Student: The target is a GT-D fold-like domain-containing protein from Bacillaceae: MKQLTTEQVIHAIRTAVENKAPLSLVRIGDGENIVLAQQSVWPLKRIYQETWAKKAKKGKKGIFLPDIHLRNHMVKAVKNADIVGLLPNNDQKINAPSYLKRPLTNKIFAHFKLSPKVTCDATVMRECADNKHFWEIFRGKKILVMYEQAELWAEVLKRKYGVNVTMAIPFTHYNQLQSSMKTIQKSKQTFDVALLACGVNSVPLAYEIVRRTGKVAIDFGKPAKFMVLSH

The starting nanobody, numbered sequentially along its chain, is: QVQLQESGGGLVQSGGSLRLSCAASRNDVDIKWMGWYRQAPGNQRELVASIRHDGDTEYVDSVKGRFTISRDIAENTVYLQMNSLNPEDTAVYYCKGLIFFRGLFNAYWGKGTQVTVSS

Co-folded model of the target and the binder:
């Protein structure tokens, strides 16, 4: 297992984009851990004690718990990811109890026998979003964005970062995954890179986009919300 | 130092078959993608076939049904089986790999192997 620095993550993405080669980057935070823990390392009764899970049971967080199919989809996505973002043991950036972070990730990965060869910090995109070398990768490239307010995010990316967003797909729930993938696959020539800000659903989306189109898919995460809110 | 070594090129009659091999010089690398390219005189180098670490493959239309890319994970080797060859397949064939090694993700090229298909 090799943990990349932010600069090494930027370099890897640049290499994949410049060589028109597939690359998936997925990130495992507390929400992803809760989905992955369902009937694997925690019984459902234990899952529902978590505030995040109570919200997801009511349809918030882009899913309806319980969802064992989504859990298995995420396991497959992590197994096949090129870079897996993990929270460090003493993460203080994510507002969640420490037992939901790296300790739970370790139990999940032991249970499913997941051992990613290449990792980074799960919050890496917070640094990338403020790094001009990250955005320079996309110069002259066609970008797909997926987010609940995808068109607004596309406008921010075009205006502030000079990014050529050629496809914007609103995405709010896991049940949209198959229809979204049909659209994406039909239009694979319209984009080179997908930036995904779909919560826990970015994990299976990154996997499916790379698998079905051979493009680069990045679990971009929360910086998309910050960009939209600041405009 | 990661190096890619091609083998299996040569001269073959139209309708014949060849099997190209591409081996990485090290076993402690993470090969995410391998592709075969070819370059005929006067043309640009073009991708012919590729294989991802999960086994997913892609082919250019002109070789579909005739060429098969595969990998041997234990030997860290990628193959291109070329059947029903015709003179238009004559080219230098290059192996390209996208490889994580010591935290760096880079492209590596082999030196190329000549394939000549006579009529």
């Amino acid at each position: 297992m090799k943990q990349l620095t932010t600069e090494q993550v930027i370099h890897a993405i640049r290499t994949a984009v410049e060589n028109k080669a597939p690359l998936s980057l997925v990130r495992i935070g507390d929400g992803e851990n809760i989905v992955l823990a369902q009937q694997s390392v925690w019984p459902l009764k234990r899952i529902y004690q978590e505030t995040w899970a109570k919200k997801a049971k009511k349809g918030k967080k882009g899913i309806f718990l319980p969802d064992i199919h989504l859990r298995n989809h995420m396991v497959k996505a992590v197994k096949n990811a090129d870079i897996v973002g993990l929270l460090p043991n003493n993460d203080q950036k994510i507002n969640a109890p420490s037992y939901l972070k790296r300790p739970l990730t370790n139990k999940i990965f032991a249970h499913f026998k997941l051992s990613p060869k290449v990792t980074c910090d799960a919050t890496v995109m917070r640094e990338c979003a403020d790094n001009k070398h990250f955005w320079e990768i996309f110069r002259g490239k066609k970008i797909l964005v997926m987010y609940e307010q995808a068109e607004l995010w596309a406008e921010v990316l075009k205006r502030k970062y000079g990014v050529n967003v050629t496809m914007a797909i609103p995405f709010t729930h896991y049940n949209q995954l198959q229809s979204s993938m049909k659209t994406i696959q039909k239009s694979k020539q319209t984009f080179d890179v997908a930036l995904l800000a779909c919560g826990v659903n970015s994990v299976p989306l990154a996997y499916e986009i790379v698998r079905r189109t051979g493009k680069v898919a990045i679990d971009f995460g929360k910086p998309a919300k910050f960009m939209v809110l600041s405009h | 130092q990661v190096q890619l070594q091609e083998s299996g090129g040569g001269l073959v009659q139209s309708g014949g078959s060849l099997r190209l091999s591409c081996a990485a010089s090290r076993n402690d690398v993470d090969i995410k993608w391998m592709g075969w390219y070819r370059q005929a005189p006067g043309n640009q180098r073009e991708l012919v076939a590729s294989i991802r670490h999960d086994g997913d493959t892609e082919y250019v239309d002109s070789v579909k049904g005739r060429f098969t890319i595969s990998r041997d994970i234990a030997e860290n080797t990628v193959y291109l089986q070329m059947n029903s060859l015709n003179p238009e397949d004559t080219a230098v064939y290059y192996c390209k790999g996208l490889i994580f090694f010591r935290g760096l993700f880079n492209a590596y090229w082999g030196k190329g192997t000549q394939v000549t298909v006579s009529s």

Tutor: All structures and binding effects discussed here are computed predictions rather than measurements.

Student: Would D54->G in the binder be a gain or a loss for binding to the target?

Tutor: A large predicted loss. D54, in CDR2, only grazes target N80, yet with glycine the binder has no reliable placement. So faint a contact does not explain the drop.

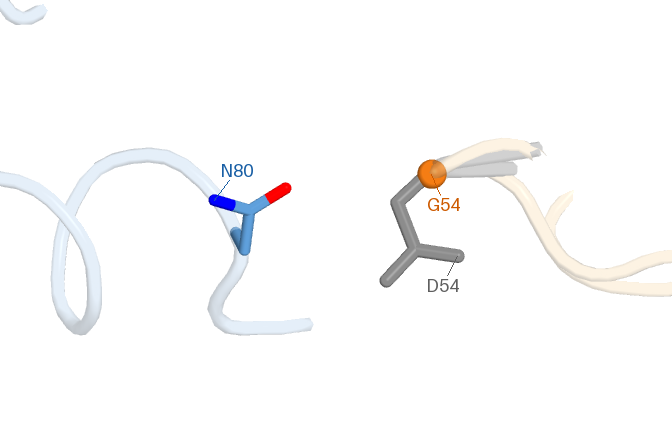
D54->G overlaid on the earlier pose, with the old side chain gray, the new residue orange and target N80 blue. Each close-up shows one of several predicted models, with close polar atoms joined by dashes; a bond that most other predictions lack is treated as absent in the text.

Student: Should I expect F100->M to leave binding intact, or change it?

Tutor: Expect a change, much for the worse. In CDR3, F100 rests against target L4, A12, I83 and V118, all nonpolar. Methionine is nonpolar too, but yields no convincing complex, suggesting that this patch prefers a broad, rigid ring.

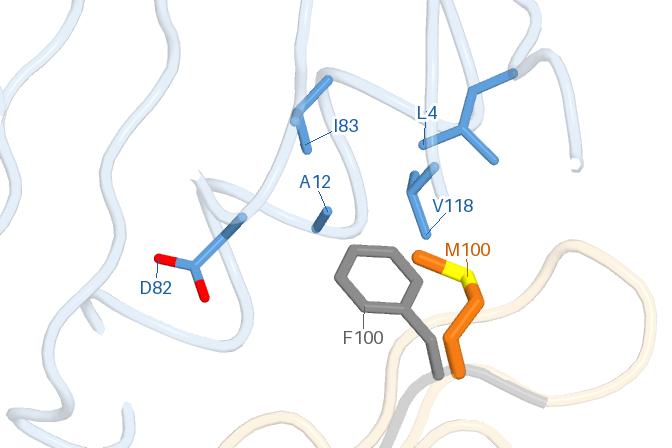
F100->M beside target L4, A12, I83 and V118.

Student: If we make H53->Y, do we lose affinity?

Tutor: Yes, predicted affinity falls. H53, in CDR2, hydrogen-bonds to the backbone of target N80. Tyrosine keeps that bond and adds packing against N80, so the contacts leave the loss unexplained.

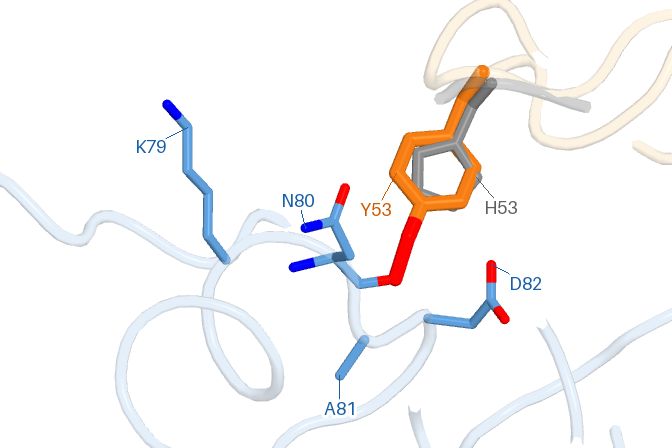
H53->Y beside target K79, N80, A81 and D82.

Student: True or false: relative to the best design so far, F100->L would favor binding.

Tutor: False; it is predicted to disfavor binding strongly. With leucine replacing the ring that meets target L4, A12, I83 and V118, the binder cannot be placed with confidence. Again, being hydrophobic seems insufficient here.

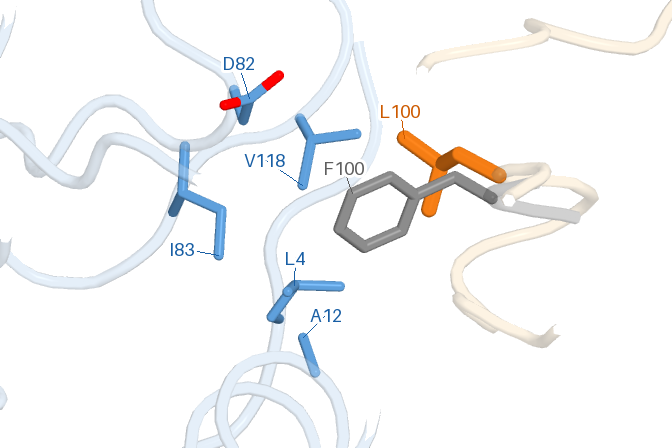
F100->L overlaid on the earlier pose, near target L4, A12, I83 and V118.

Student: Verdict on R52->K + L98->F?

Tutor: Highly detrimental in the prediction, with no dependable binding arrangement. R52, in CDR2, touches target P22, hydrogen-bonds to the N80 backbone and forms a salt bridge with D82. L98, in CDR3, lies against target N19 and A21. Lysine may miss arginine's hydrogen-bonding geometry, or phenylalanine may crowd its site; this candidate cannot separate the two.

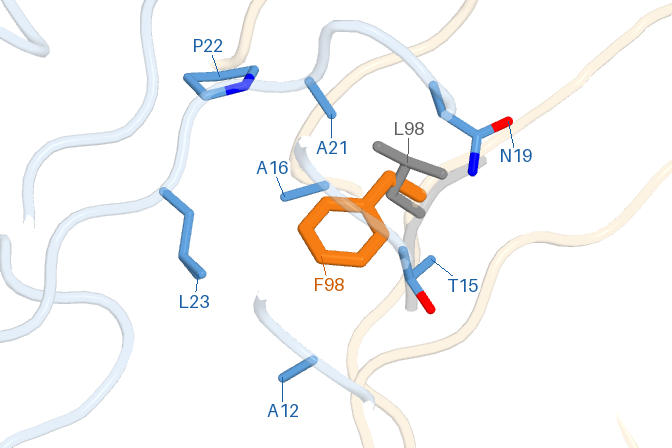
L98->F beside target T15, A16, N19 and A21.

Student: Would F105->Y be a gain or a loss?

Tutor: A predicted gain, and it is carried forward. This CDR3 residue keeps its backbone hydrogen bonds to H11 and T15 on a target helix, along with packing against A12 and T15, while trading target A16 for L23. Binder D54 also settles against target N80. The added hydroxyl may extend the ring's reach while preserving its fit on the helix.

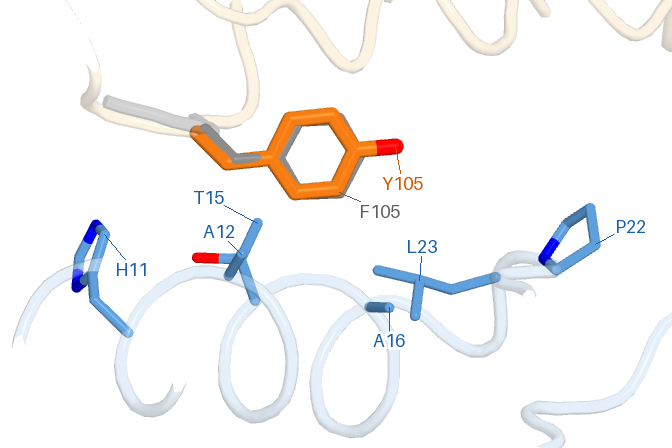
F105->Y beside target H11, A12, T15, A16 and L23.

Student: Should I expect F100->D + R102->Y to leave binding intact, or change it?

Tutor: Expect it to become far worse. No credible complex emerges. Binder R102 only brushes target K2 and Q8, whereas F100 covers the nonpolar patch. Burying aspartate's charge there is a plausible cause, though neither mutation is tried alone.

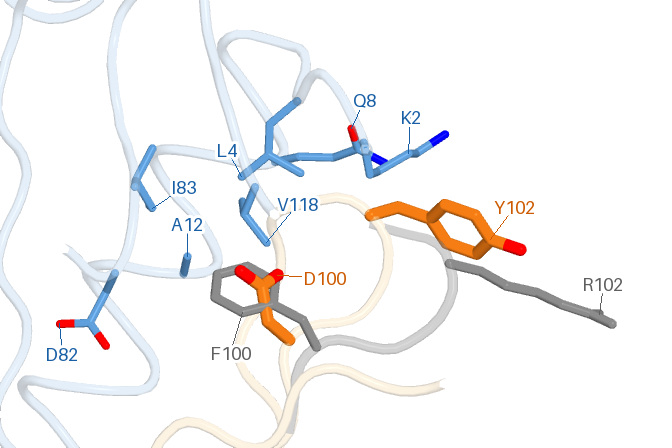
F100->D + R102->Y overlaid on the earlier pose, near target K2, L4, Q8, A12 and V118.

Student: If we make K32->V, do we lose affinity?

Tutor: Yes, modelled affinity falls. K32, in CDR1, leans on target D82, which valine scarcely reaches, and binder Y105 loses its contact with target L23. A short, branched side chain probably cannot span the gap.

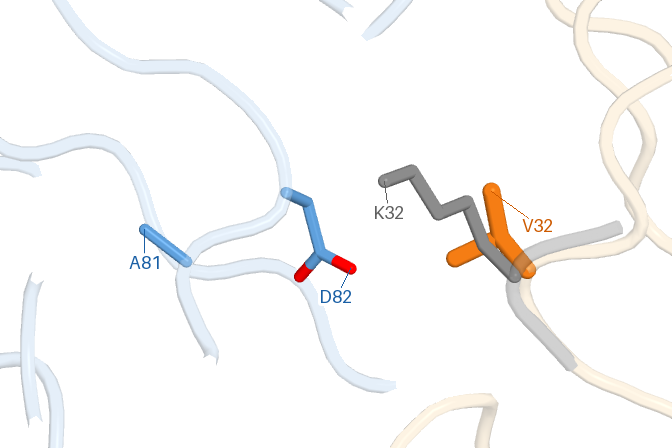
K32->V beside target A81 and D82.

Student: True or false: relative to the best design so far, K32->F would favor binding.

Tutor: True, by prediction, so F32 joins Y105. The ring keeps the contact with target D82 and also reaches V118, suggesting that reach and packing surface matter more here than positive charge. Binder R52 gains a hydrogen bond to target S24, and binder D30 regains its original salt bridge with target K117, although Y105 lets go of target L23.

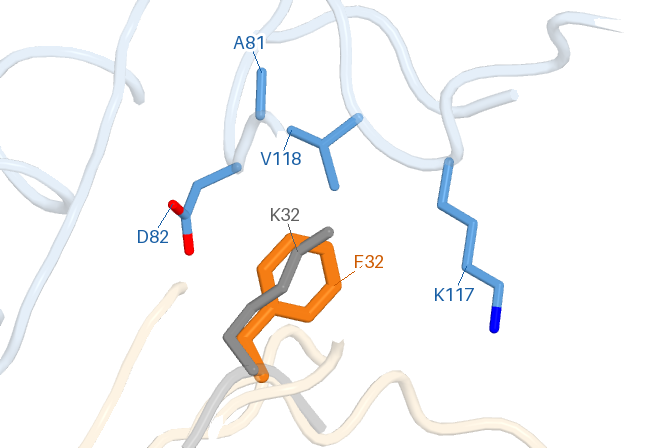
K32->F beside target D82, K117 and V118.

Student: Verdict on E58->I?

Tutor: Strongly detrimental to predicted binding. E58, in CDR2, makes only glancing contact with target T213 and G214, but isoleucine leaves the binder's position uncertain. The contacts offer no clear reason.

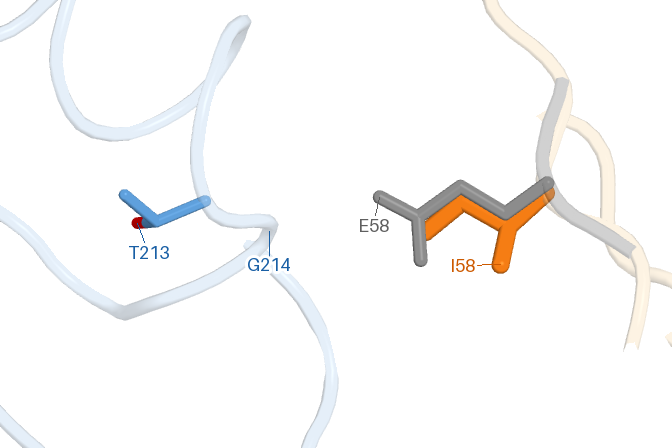
E58->I overlaid on the earlier pose, near target T213 and G214.

Student: Would Y105->M be a gain or a loss?

Tutor: A large computed loss. Methionine retains the backbone hydrogen bonds and packing against target A12, but not the packing against T15. Elsewhere, binder H53, L98 and L104 pick up contacts, while D30 and F100 lose some packing and R52 loses its bond to target S24. Since phenylalanine and tyrosine both fare better, a ring probably helps seat this loop on the helix.

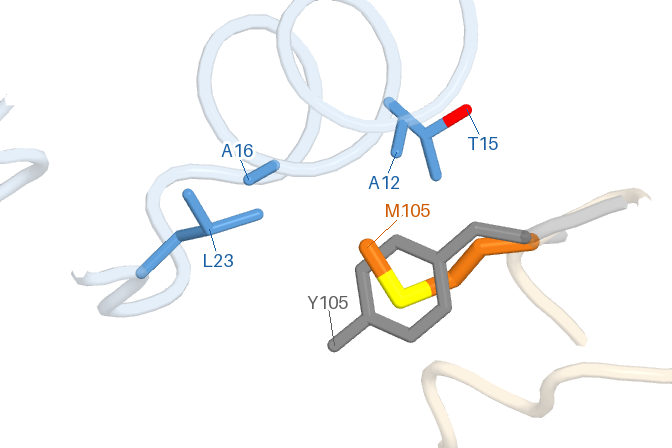
Y105->M beside target A12, T15, A16 and L23.

Student: Should I expect D54->N + G103->A to leave binding intact, or change it?

Tutor: Expect a change for the better, and both mutations are kept. N54 still nestles against target N80 and adds a hydrogen bond to it, perhaps because an amide can donate as well as accept. A103, like the glycine before it in CDR3, only skims target K2, L4 and Q8. Binder D30, R52 and H53 each shed a packing contact. The new bond is a tempting explanation, but neither mutation can be credited alone.

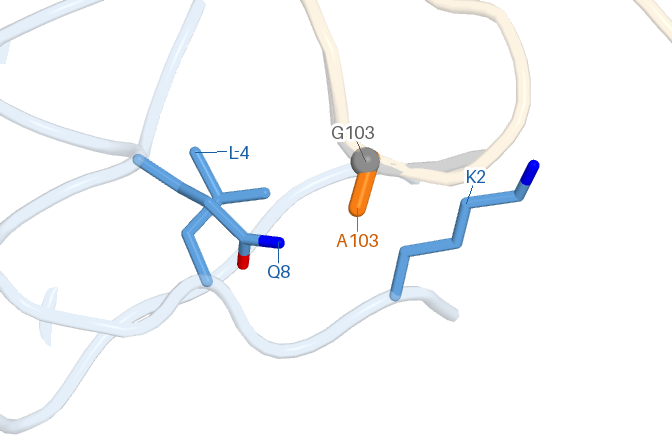
G103->A beside target K2, L4 and Q8.

Student: If we make D56->A, do we lose affinity?

Tutor: No, predicted affinity stays about the same. D56, in CDR2, hardly meets target R211, and alanine has no lasting target contact. Binder R52 loses its bond to the target's N80 backbone without evident cost. With nothing gained, the best design so far keeps D56.

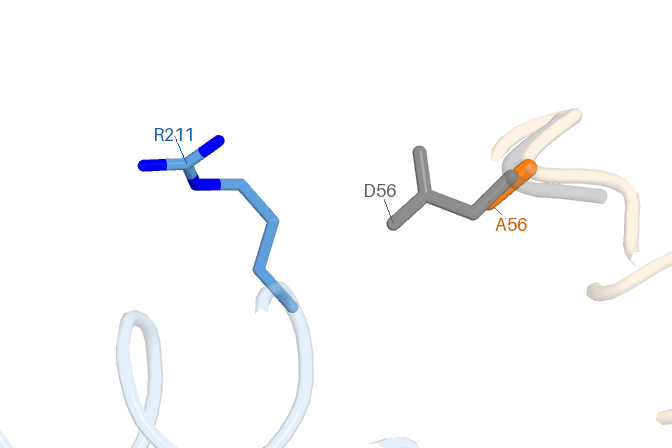
D56->A beside target R211.

Student: True or false: relative to the best design so far, D30->E + R52->L would favor binding.

Tutor: False; modelled binding is far worse. E30, in CDR1, preserves the salt bridge with target K117 and adds packing there, and binder F100 regains target I83. L52 still touches target P22, but loses the hydrogen bonds to S24 and the N80 backbone, and the salt bridge with D82. Losing that polar network is the likelier cause, though the mutations are not separated.

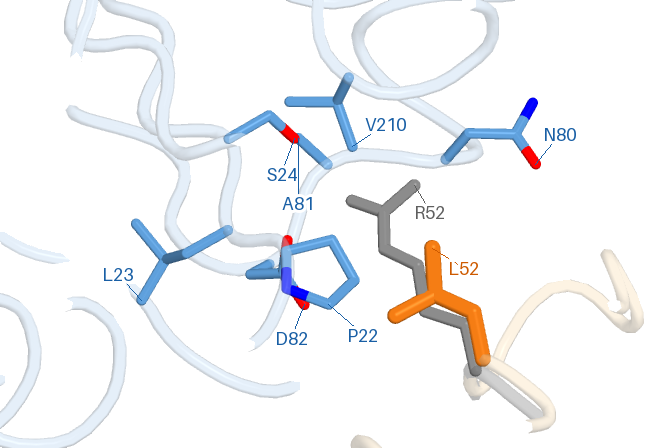
R52->L beside target P22, S24, N80 and D82.

Student: Which design comes out best overall?

Tutor: The one carrying K32->F + D54->N + G103->A + F105->Y, with a confidently modelled interface and far better predicted binding than the start: QVQLQESGGGLVQSGGSLRLSCAASRNDVDIFWMGWYRQAPGNQRELVASIRHNGDTEYVDSVKGRFTISRDIAENTVYLQMNSLNPEDTAVYYCKGLIFFRALYNAYWGKGTQVTVSS

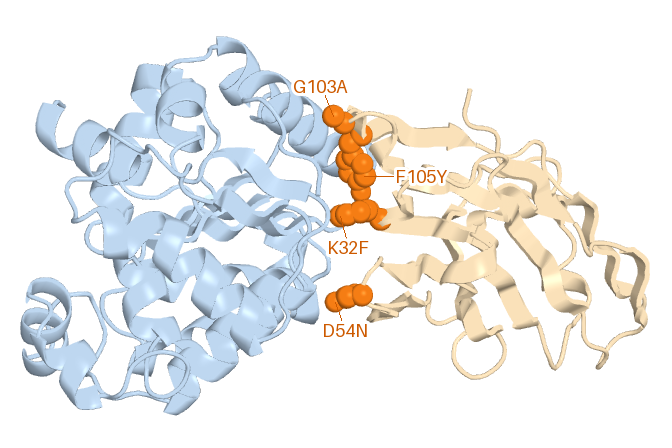
The final complex, with the target pale blue, the binder pale orange and side chains that differ from the start as orange spheres.

Student: What does this target want from a binder?

Tutor: The predictions favor three aromatic binder residues: F100 on the target's nonpolar L4, A12 and V118; Y105 along the helix at H11, A12 and T15; and F32 against D82 and V118. Binder W33 and L98 add packing around target P22 and N19, respectively.

Among polar contacts, they favor keeping arginine at binder position 52, facing target S24, N80 and D82. Asparagine at 54 is favored together with alanine at 103. The best design also pairs binder D30 with target K117, H53 with D82, K96 with N19, and N106 with H11.

The predictions argue against nonaromatic replacements at binder positions 100 and 105, valine at 32 and tyrosine at 53. They also disfavor glycine at 54 and isoleucine at 58, so a residue with little target contact is not necessarily free to change.